The target is thioredoxin domain-containing protein 17 from Miridae.

Target sequence: MSIEKHTESDFCKVTELADNLDGKGDSVFLLFMASRREDGVRWCPDCVKAEPVIDGFLEKCSLTKNAHLIVVDLEKTYLRDPTNPYYTSEKFCLRKVPTLMAWNGTIKLEEEDCMSESLLKNLFQCVL

Starting nanobody, numbered sequentially along the chain: QVQLVESGGGLVQAGGSLRLSCAASGSIFSNYDMGWYRQAPGKERELVAAIWADDGKTYYADSVKGRFTISRDNAKNTVYLQMNSLKPEDTAVYYCAALDTVTIRAYWGQGTQVTVSS

Structure prediction before any mutation:
Amino acid sequence: MSIEKHTESDFCKVTELADNLDGKGDSVFLLFMASRREDGVRWCPDCVKAEPVIDGFLEKCSLTKNAHLIVVDLEKTYLRDPTNPYYTSEKFCLRKVPTLMAWNGTIKLEEEDCMSESLLKNLFQCVL
Amino acid sequence: QVQLVESGGGLVQAGGSLRLSCAASGSIFSNYDMGWYRQAPGKERELVAAIWADDGKTYYADSVKGRFTISRDNAKNTVYLQMNSLKPEDTAVYYCAALDTVTIRAYWGQGTQVTVSS
């Protein structure tokens, strides 16, 4: 089995999608990323570096249960606005991109940690 | 740690001007993204203008572009919001906010009332 990817940005749509998939008994992961500029390049260099590493890791995986990756694209001005609901939510407490976390977990991989194969294995262990 | 104190609010006729000030105390001011937010009764707090610590660039909400100007004076640890061509819909409590670019912690002032009458 391979992970199913979703792209969404709106807080309510992300949380509704994650909640619905979790309610089916599927595993849900969230990847917060810098949105793309008009030239197609993400505004955060760390996201540019991490994306192929995360994608390559997930392509190699043989999953034992249904799993979903919700890629949440965020504008720079939105992320740097501390009134945004991802910042204020106790569940997410979002500060940086890239950030990768399980919907039902407490561990967040931030920035360069998103490129560590050992940390990725640990985060996705429940579906491997 | 930083404390923020807003001033300069008040009552003004439509078409008039006000200048808000936000004095910061405590930590090094130059490390903070500074912003002005406003909240009208029954509405959510919204970002009005910001000035970024890293590049000094400014952001304005579409509703205030061309009318409002944010600036900072690092020597006085103060950020300003010059508000021109004021409209009744600009009526709100205006809050100064600071975002520490290292810890990503937000600090808020207590707010200053701006009322624009027709």
């Amino acid at each position: 089995m391979s992970i199913e990817k979703h792209t969404e940005s709106d807080f309510c749509k992300v949380t509704e999608l994650a909640d619905n998939l979790d309610g089916k008994g599927d595993s849900v992961f969230l990847l917060f990323m810098a949105s793309r500029r008009e030239d197609g390049v993400r505004w955060c260099p760390d996201c540019v570096k991490a994306e192929p590493v995360i994608d390559g890791f997930l392509e190699k995986c043989s999953l034992t249960k249904n799993a979903h990756l919700i890629v949440v694209d965020l504008e720079k001005t939105y992320l740097r606005d501390p009134t945004n609901p991802y910042y204020t939510s106790e569940k997410f407490c979002l500060r940086k991109v890239p950030t990768l976390m399980a919907w039902n977990g407490t561990i967040k991989l931030e920035e360069e940690d998103c490129m560590s194969e050992s940390l990725l294995k640990n985060l996705f262990q429940c579906v491997l | 740690q930083v404390q923020l104190v807003e001033s300069g609010g008040g009552l003004v006729q439509a078409g008039g001007s006000l200048r808000l000030s936000c004095a910061a105390s405590g930590s090094i001011f130059s490390n903070y993204d500074m912003g002005w937010y406003r909240q009208a009764p029954g509405k959510e707090r919204e970002l009005v203008a910001a000035i970024w610590a890293d590049d000094g660039k400014t952001y304005y909400a579409d509703s205030v572009k061309g009318r409002f100007t944010i600036s900072r004076d690092n020597a006085k640890n103060t950020v300003y919001l010059q508000m021109n061509s004021l409209k009744p819909e600009d009526t709100a409590v205006y809050y100064c906010a600071a975002l520490d670019t290292v810890t990503i912690r937000a600090y808020w002032g207590q707010g200053t009332q701006v009322t624009v009458s027709s």

All structures and binding effects described here are computed predictions, not laboratory measurements.

## Step 1: D33S

With D33S in place, predicted binding is weaker than for the starting nanobody, which remains the working design. Asp33, in the binder's CDR1, forms a salt bridge with Arg80 on a target helix. Serine is shorter and uncharged, and the variant has no reliable bound pose, so losing the charge pair is a likely cause.

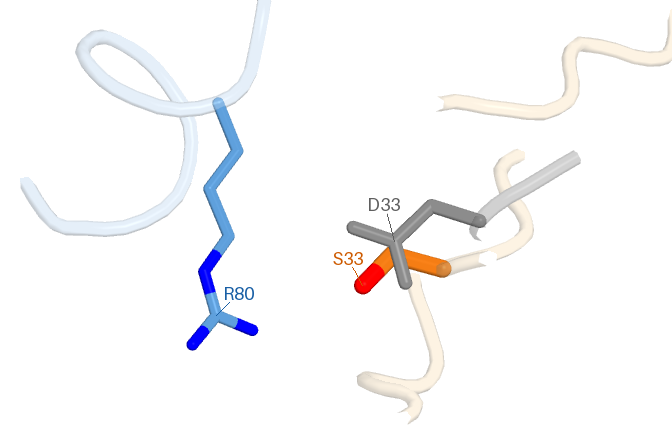
D33S beside target Arg80, with the old side chain in gray, the new one in orange and the target in blue. Each close-up shows one of several predicted models, with close polar atoms joined by dashes; a bond that most other predictions lack is treated as absent in the text.

## Step 2: A106V

Computed against the working design, A106V is negative for binding and is dropped. Ala106, in CDR3, rests against target Pro82 and makes a backbone hydrogen bond to target Tyr87. The valine variant cannot be placed with confidence; its branched side chain may crowd this close approach.

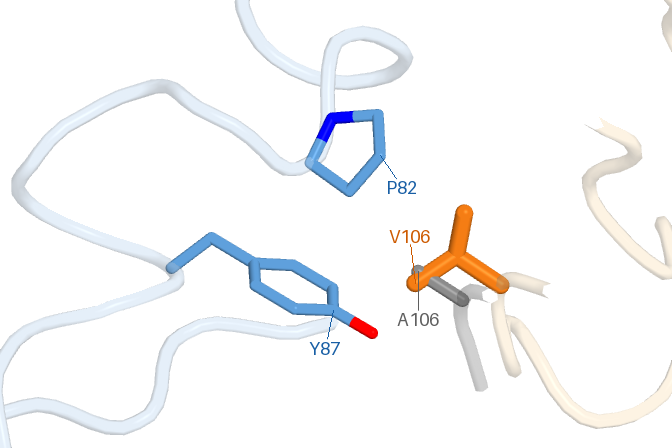
A106V with target Pro82 and Tyr87.

## Step 3: A106L

The A106L variant, built from the working design, is predicted to be the weaker binder. Leucine branches farther from the backbone than valine, but it also yields no dependable pose. The space beside target Pro82 may simply be too small, and the binder keeps Ala106.

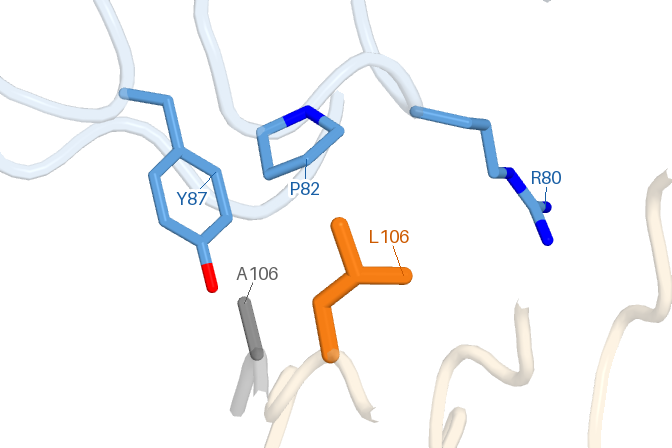
A106L among target Arg80, Pro82 and Tyr87.

## Step 4: D33F

The predicted change in binding for D33F is a decrease. An aromatic ring can stack against arginine, but no trustworthy pose shows such a contact replacing the salt bridge to target Arg80. The binder keeps Asp33.

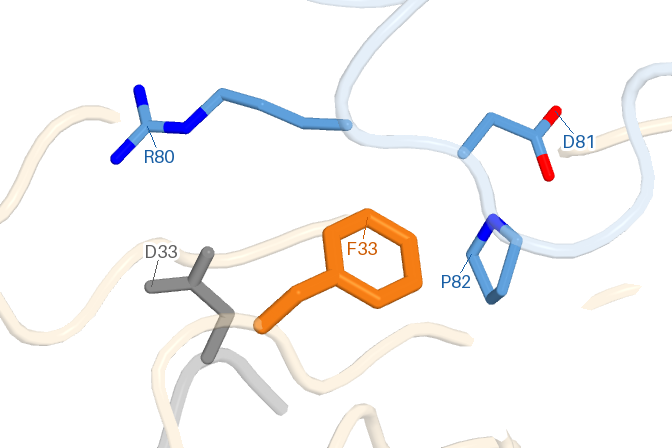
D33F near target Arg80, Asp81 and Pro82.

## Step 5: D33W

With D33W in place, modelled binding is weaker than for the working design, so the mutation is discarded. Tryptophan offers target Arg80 a larger ring but no negative charge, and the binding geometry is uncertain. Small and large replacements both fall short, which points to the missing carboxylate.

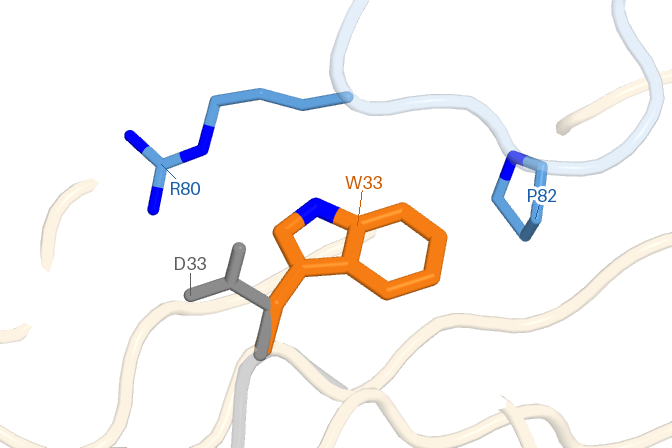
D33W laid onto the earlier design's pose, with target Arg80 and Pro82.

## Step 6: L99F

Compared with the working design, L99F computes as unfavorable for binding. Leu99, in CDR3, lies against target Arg80, whereas the variant finds no convincing placement. Both side chains are hydrophobic, so the rigid ring's shape may be the difficulty. Leucine stays.

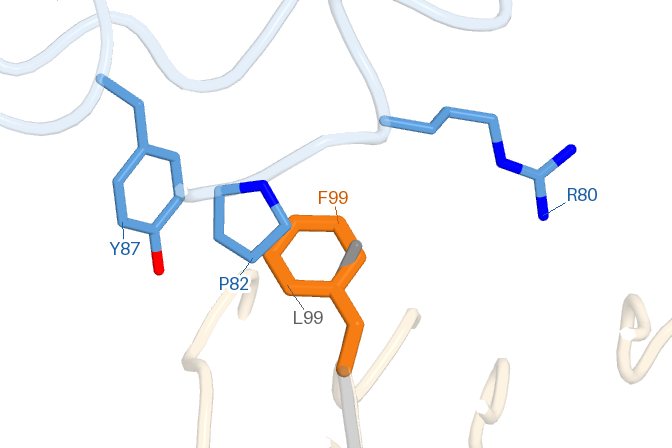
L99F overlaid on the earlier pose, with target Arg80, Pro82 and Tyr87.

## Step 7: R105W

Built from the working design, the R105W variant is expected to bind more weakly and is set aside. Arg105, in CDR3, only grazes target Tyr87, and the tryptophan variant has no well-defined pose. So marginal a contact does not explain the loss.

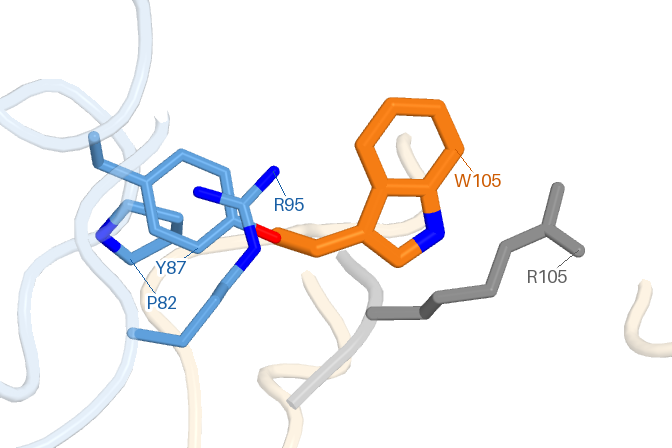
R105W overlaid on the earlier pose, with target Pro82, Tyr87 and Arg95.

## Step 8: D33G+R105H

For D33G+R105H, predicted binding decreases, and neither mutation is kept. Glycine removes the side chain that pairs with target Arg80, while histidine replaces a residue that just brushes target Tyr87. The resulting complex is uncertain. The loss fits the earlier changes to binder Asp33, but cannot be assigned to either mutation alone.

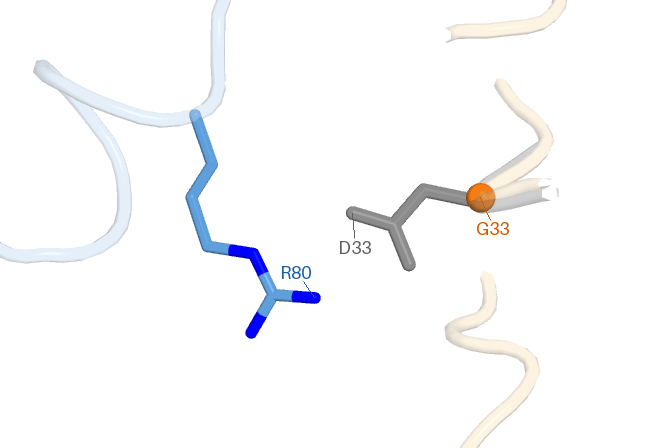
D33G overlaid on the earlier pose, with target Arg80.

## Step 9: A106R

With A106R in place, computed binding is weaker than for the working design, and alanine is retained. A long, charged side chain replaces the methyl group beside target Pro82, and no reliable pose results. Crowding would account for this as it would for valine and leucine.

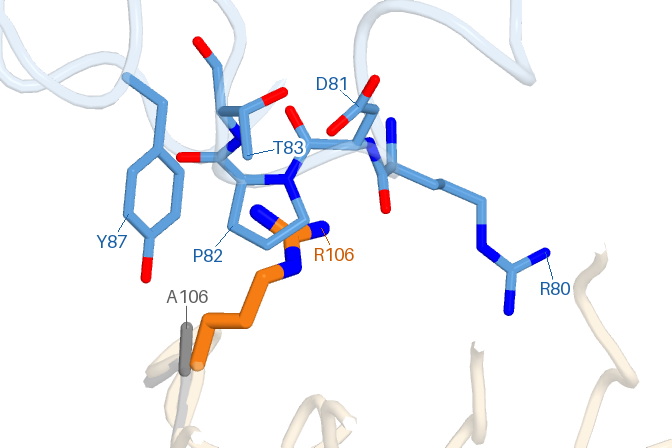
A106R overlaid on the earlier pose, with target Arg80, Asp81, Pro82, Thr83 and Tyr87.

## Step 10: D33T+D54A

Computed against the working design, D33T+D54A is negative for binding. Asp33 in CDR1 and Asp54 in CDR2 both form salt bridges with target Arg80, and neutralizing them leaves the binder without a credible placement. Lost charge pairing is plausible, though this step cannot separate the mutations. Both aspartates stay.

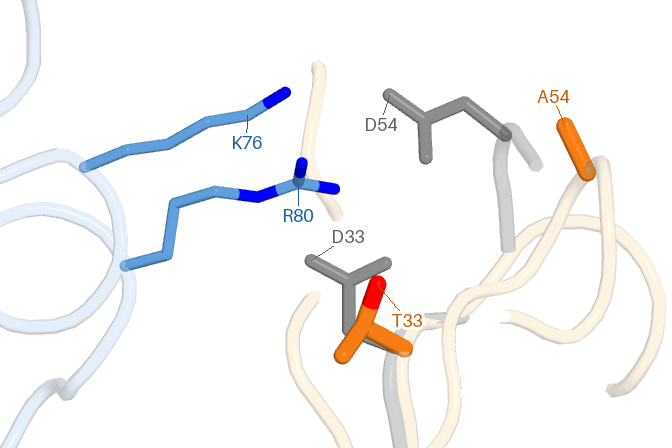
D33T+D54A overlaid on the earlier pose, with target Lys76 and Arg80.

## Step 11: A106F

The A106F variant of the working design is the weaker binder in the prediction and is dropped. No dependable pose shows the contacts with target Pro82 and Tyr87 surviving. Aliphatic, charged and aromatic replacements for alanine all do worse, suggesting that size is the shared problem.

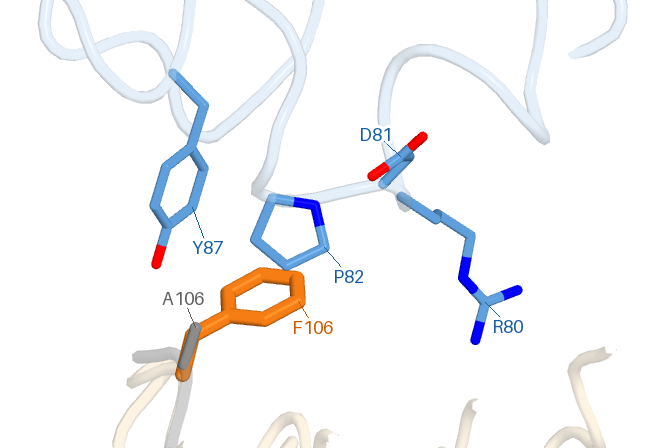
A106F overlaid on the earlier pose, with target Arg80, Asp81, Pro82 and Tyr87.

## Step 12: Y59T+R105T

The predicted change in binding for Y59T+R105T is an increase, and this variant becomes the working design. In CDR2, Tyr59 skims target Thr77, while Thr59 makes no consistent target contact. In CDR3, Thr105 touches target Tyr87 as lightly as arginine does.

These contacts do not explain the gain. Removing a positive charge near a basic target surface could help, as could trimming bulk at the edge of the interface, but neither mutation is tested alone.

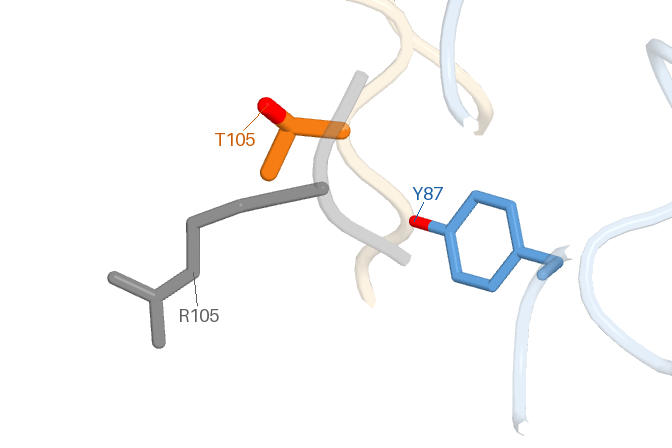
R105T beside target Tyr87.

## Step 13: I104F

With I104F in place, predicted binding is stronger than for the working design, and the mutation is carried forward. Ile104, in CDR3, makes a backbone hydrogen bond to target Tyr87 and leans on target Arg95. Phenylalanine preserves both and also reaches target Lys96. Arginine and lysine have long hydrocarbon stems beneath their charged tips, and a broad ring probably covers these loop residues better.

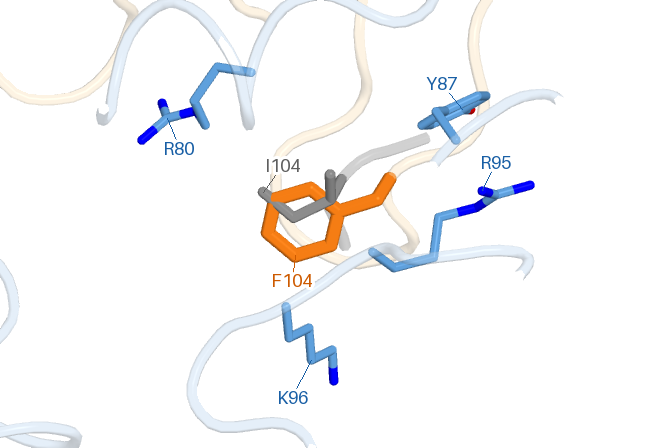
I104F with target Arg80, Tyr87, Arg95 and Lys96.

## Step 14: W52L

Compared with the working design, W52L computes as favorable for binding and is adopted. Trp52, in CDR2, sits against target Thr77 and Arg80; leucine contacts target Lys76 and Arg80.

Nearby, binder Asp55 gains a salt bridge to target Lys76, and binder Asp54 recovers the bridge to target Arg80 seen in the starting design. The smaller side chain may let this acidic loop settle closer to the helix, so a mutation's benefit can lie partly with its neighbors.

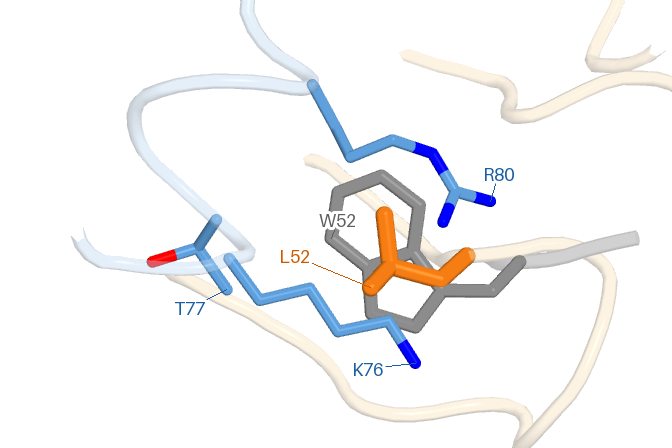
W52L with target Lys76, Thr77 and Arg80.

## Step 15: L99D

Built from the working design, the L99D variant is predicted to be a far weaker binder and is rejected. Binder Leu99 now nestles against both Arg80 and Tyr87 of the target; with aspartate, no reliable pose emerges. An acid near arginine can look attractive, but here it probably sacrifices nonpolar packing and buries a charge. Together with L99F, this suggests that both hydrophobicity and shape matter.

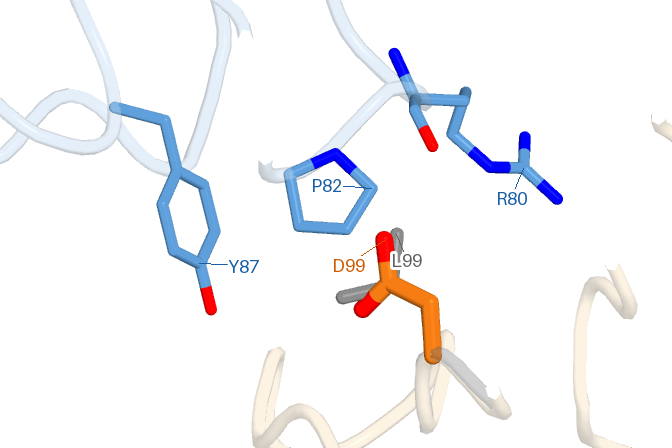
L99D overlaid on the earlier pose, with target Arg80, Pro82 and Tyr87.

## Step 16: F104I

For F104I, computed binding decreases, so the binder keeps Phe104. The restored isoleucine holds the backbone hydrogen bond to target Tyr87 and packs against Tyr87 and Arg95, but loses target Lys96. Binder Leu99 also trades its contact with target Tyr87 for Pro82. The reversal supports the value of the ring's longer reach, now with W52L present.

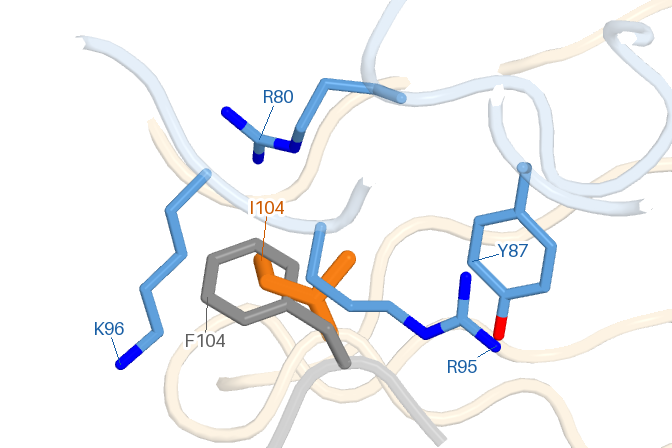
F104I with target Arg80, Tyr87, Arg95 and Lys96.

## Step 17: T101I

With T101I in place, modelled binding is stronger, and the mutation joins the working design. Thr101, in CDR3, hardly meets target Arg80, whereas isoleucine packs against it. Exchanging a hydroxyl for an ethyl group keeps the branched shape and extends the nonpolar surface, which likely helps enclose the arginine.

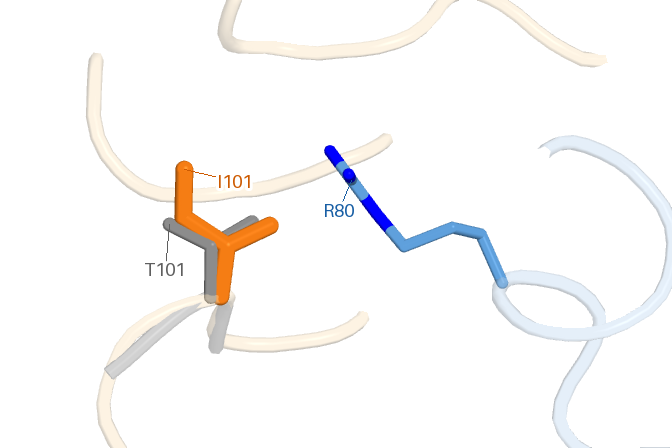
T101I beside target Arg80.

## Step 18: D54L

Computed against the working design, D54L is strongly negative for binding and is discarded. Binder Asp54 by now forms salt bridges with both Lys76 and Arg80 of the target. Leucine has a similar branched outline but no charge, and the variant cannot be positioned with confidence. The carboxylate appears to be what this site needs.

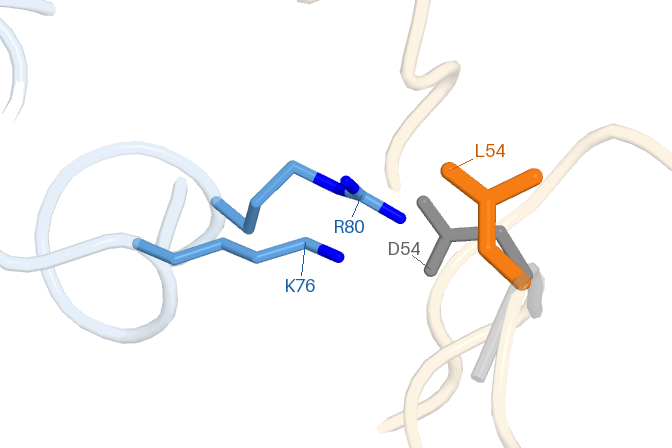
D54L overlaid on the earlier pose, with target Lys76 and Arg80.

## The final design

The best design carries W52L+Y59T+T101I+I104F+R105T. It is predicted to bind far better than the starting nanobody, and its interface is modelled with confidence.

Final sequence: QVQLVESGGGLVQAGGSLRLSCAASGSIFSNYDMGWYRQAPGKERELVAAILADDGKTTYADSVKGRFTISRDNAKNTVYLQMNSLKPEDTAVYYCAALDIVTFTAYWGQGTQVTVSS

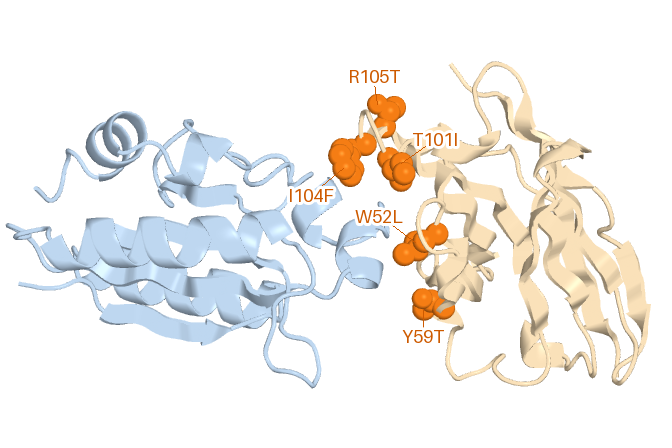
The whole final complex, with the target in pale blue, the binder in pale orange and the side chains that differ from the start as orange spheres.

## What this target wants

The predictions favor a binder that surrounds target Arg80 with both negative charge and nonpolar surface. Binder Asp33 and Asp54 supply the charge, while Leu52, Leu99 and Ile101 supply aliphatic packing. Nearby, target Lys76 pairs with binder Asp54 and Asp55 and contacts Leu52.

Along CDR3, the predictions favor an aromatic ring at position 104 to span target Arg95 and Lys96, and a small alanine at 106 against target Pro82. Both positions make backbone hydrogen bonds to target Tyr87. In the framework, Tyr37 hydrogen-bonds to target Asp81 and joins binder Trp108 against target Thr83, while CDR2 Lys57 rests on target Thr77; these binder residues are never varied, so their preferences are untested. Threonines at binder positions 59 and 105 are favored as a pair, despite little direct contact.

In the binder, the predictions argue against enlarging Ala106, replacing Asp33 with a neutral residue, or placing phenylalanine at 99 or tryptophan at 52 or 105. Above all, they disfavor giving Leu99 a negative charge or trading Asp54 for a hydrophobic residue: both face target Arg80, but each appears to need its own chemistry.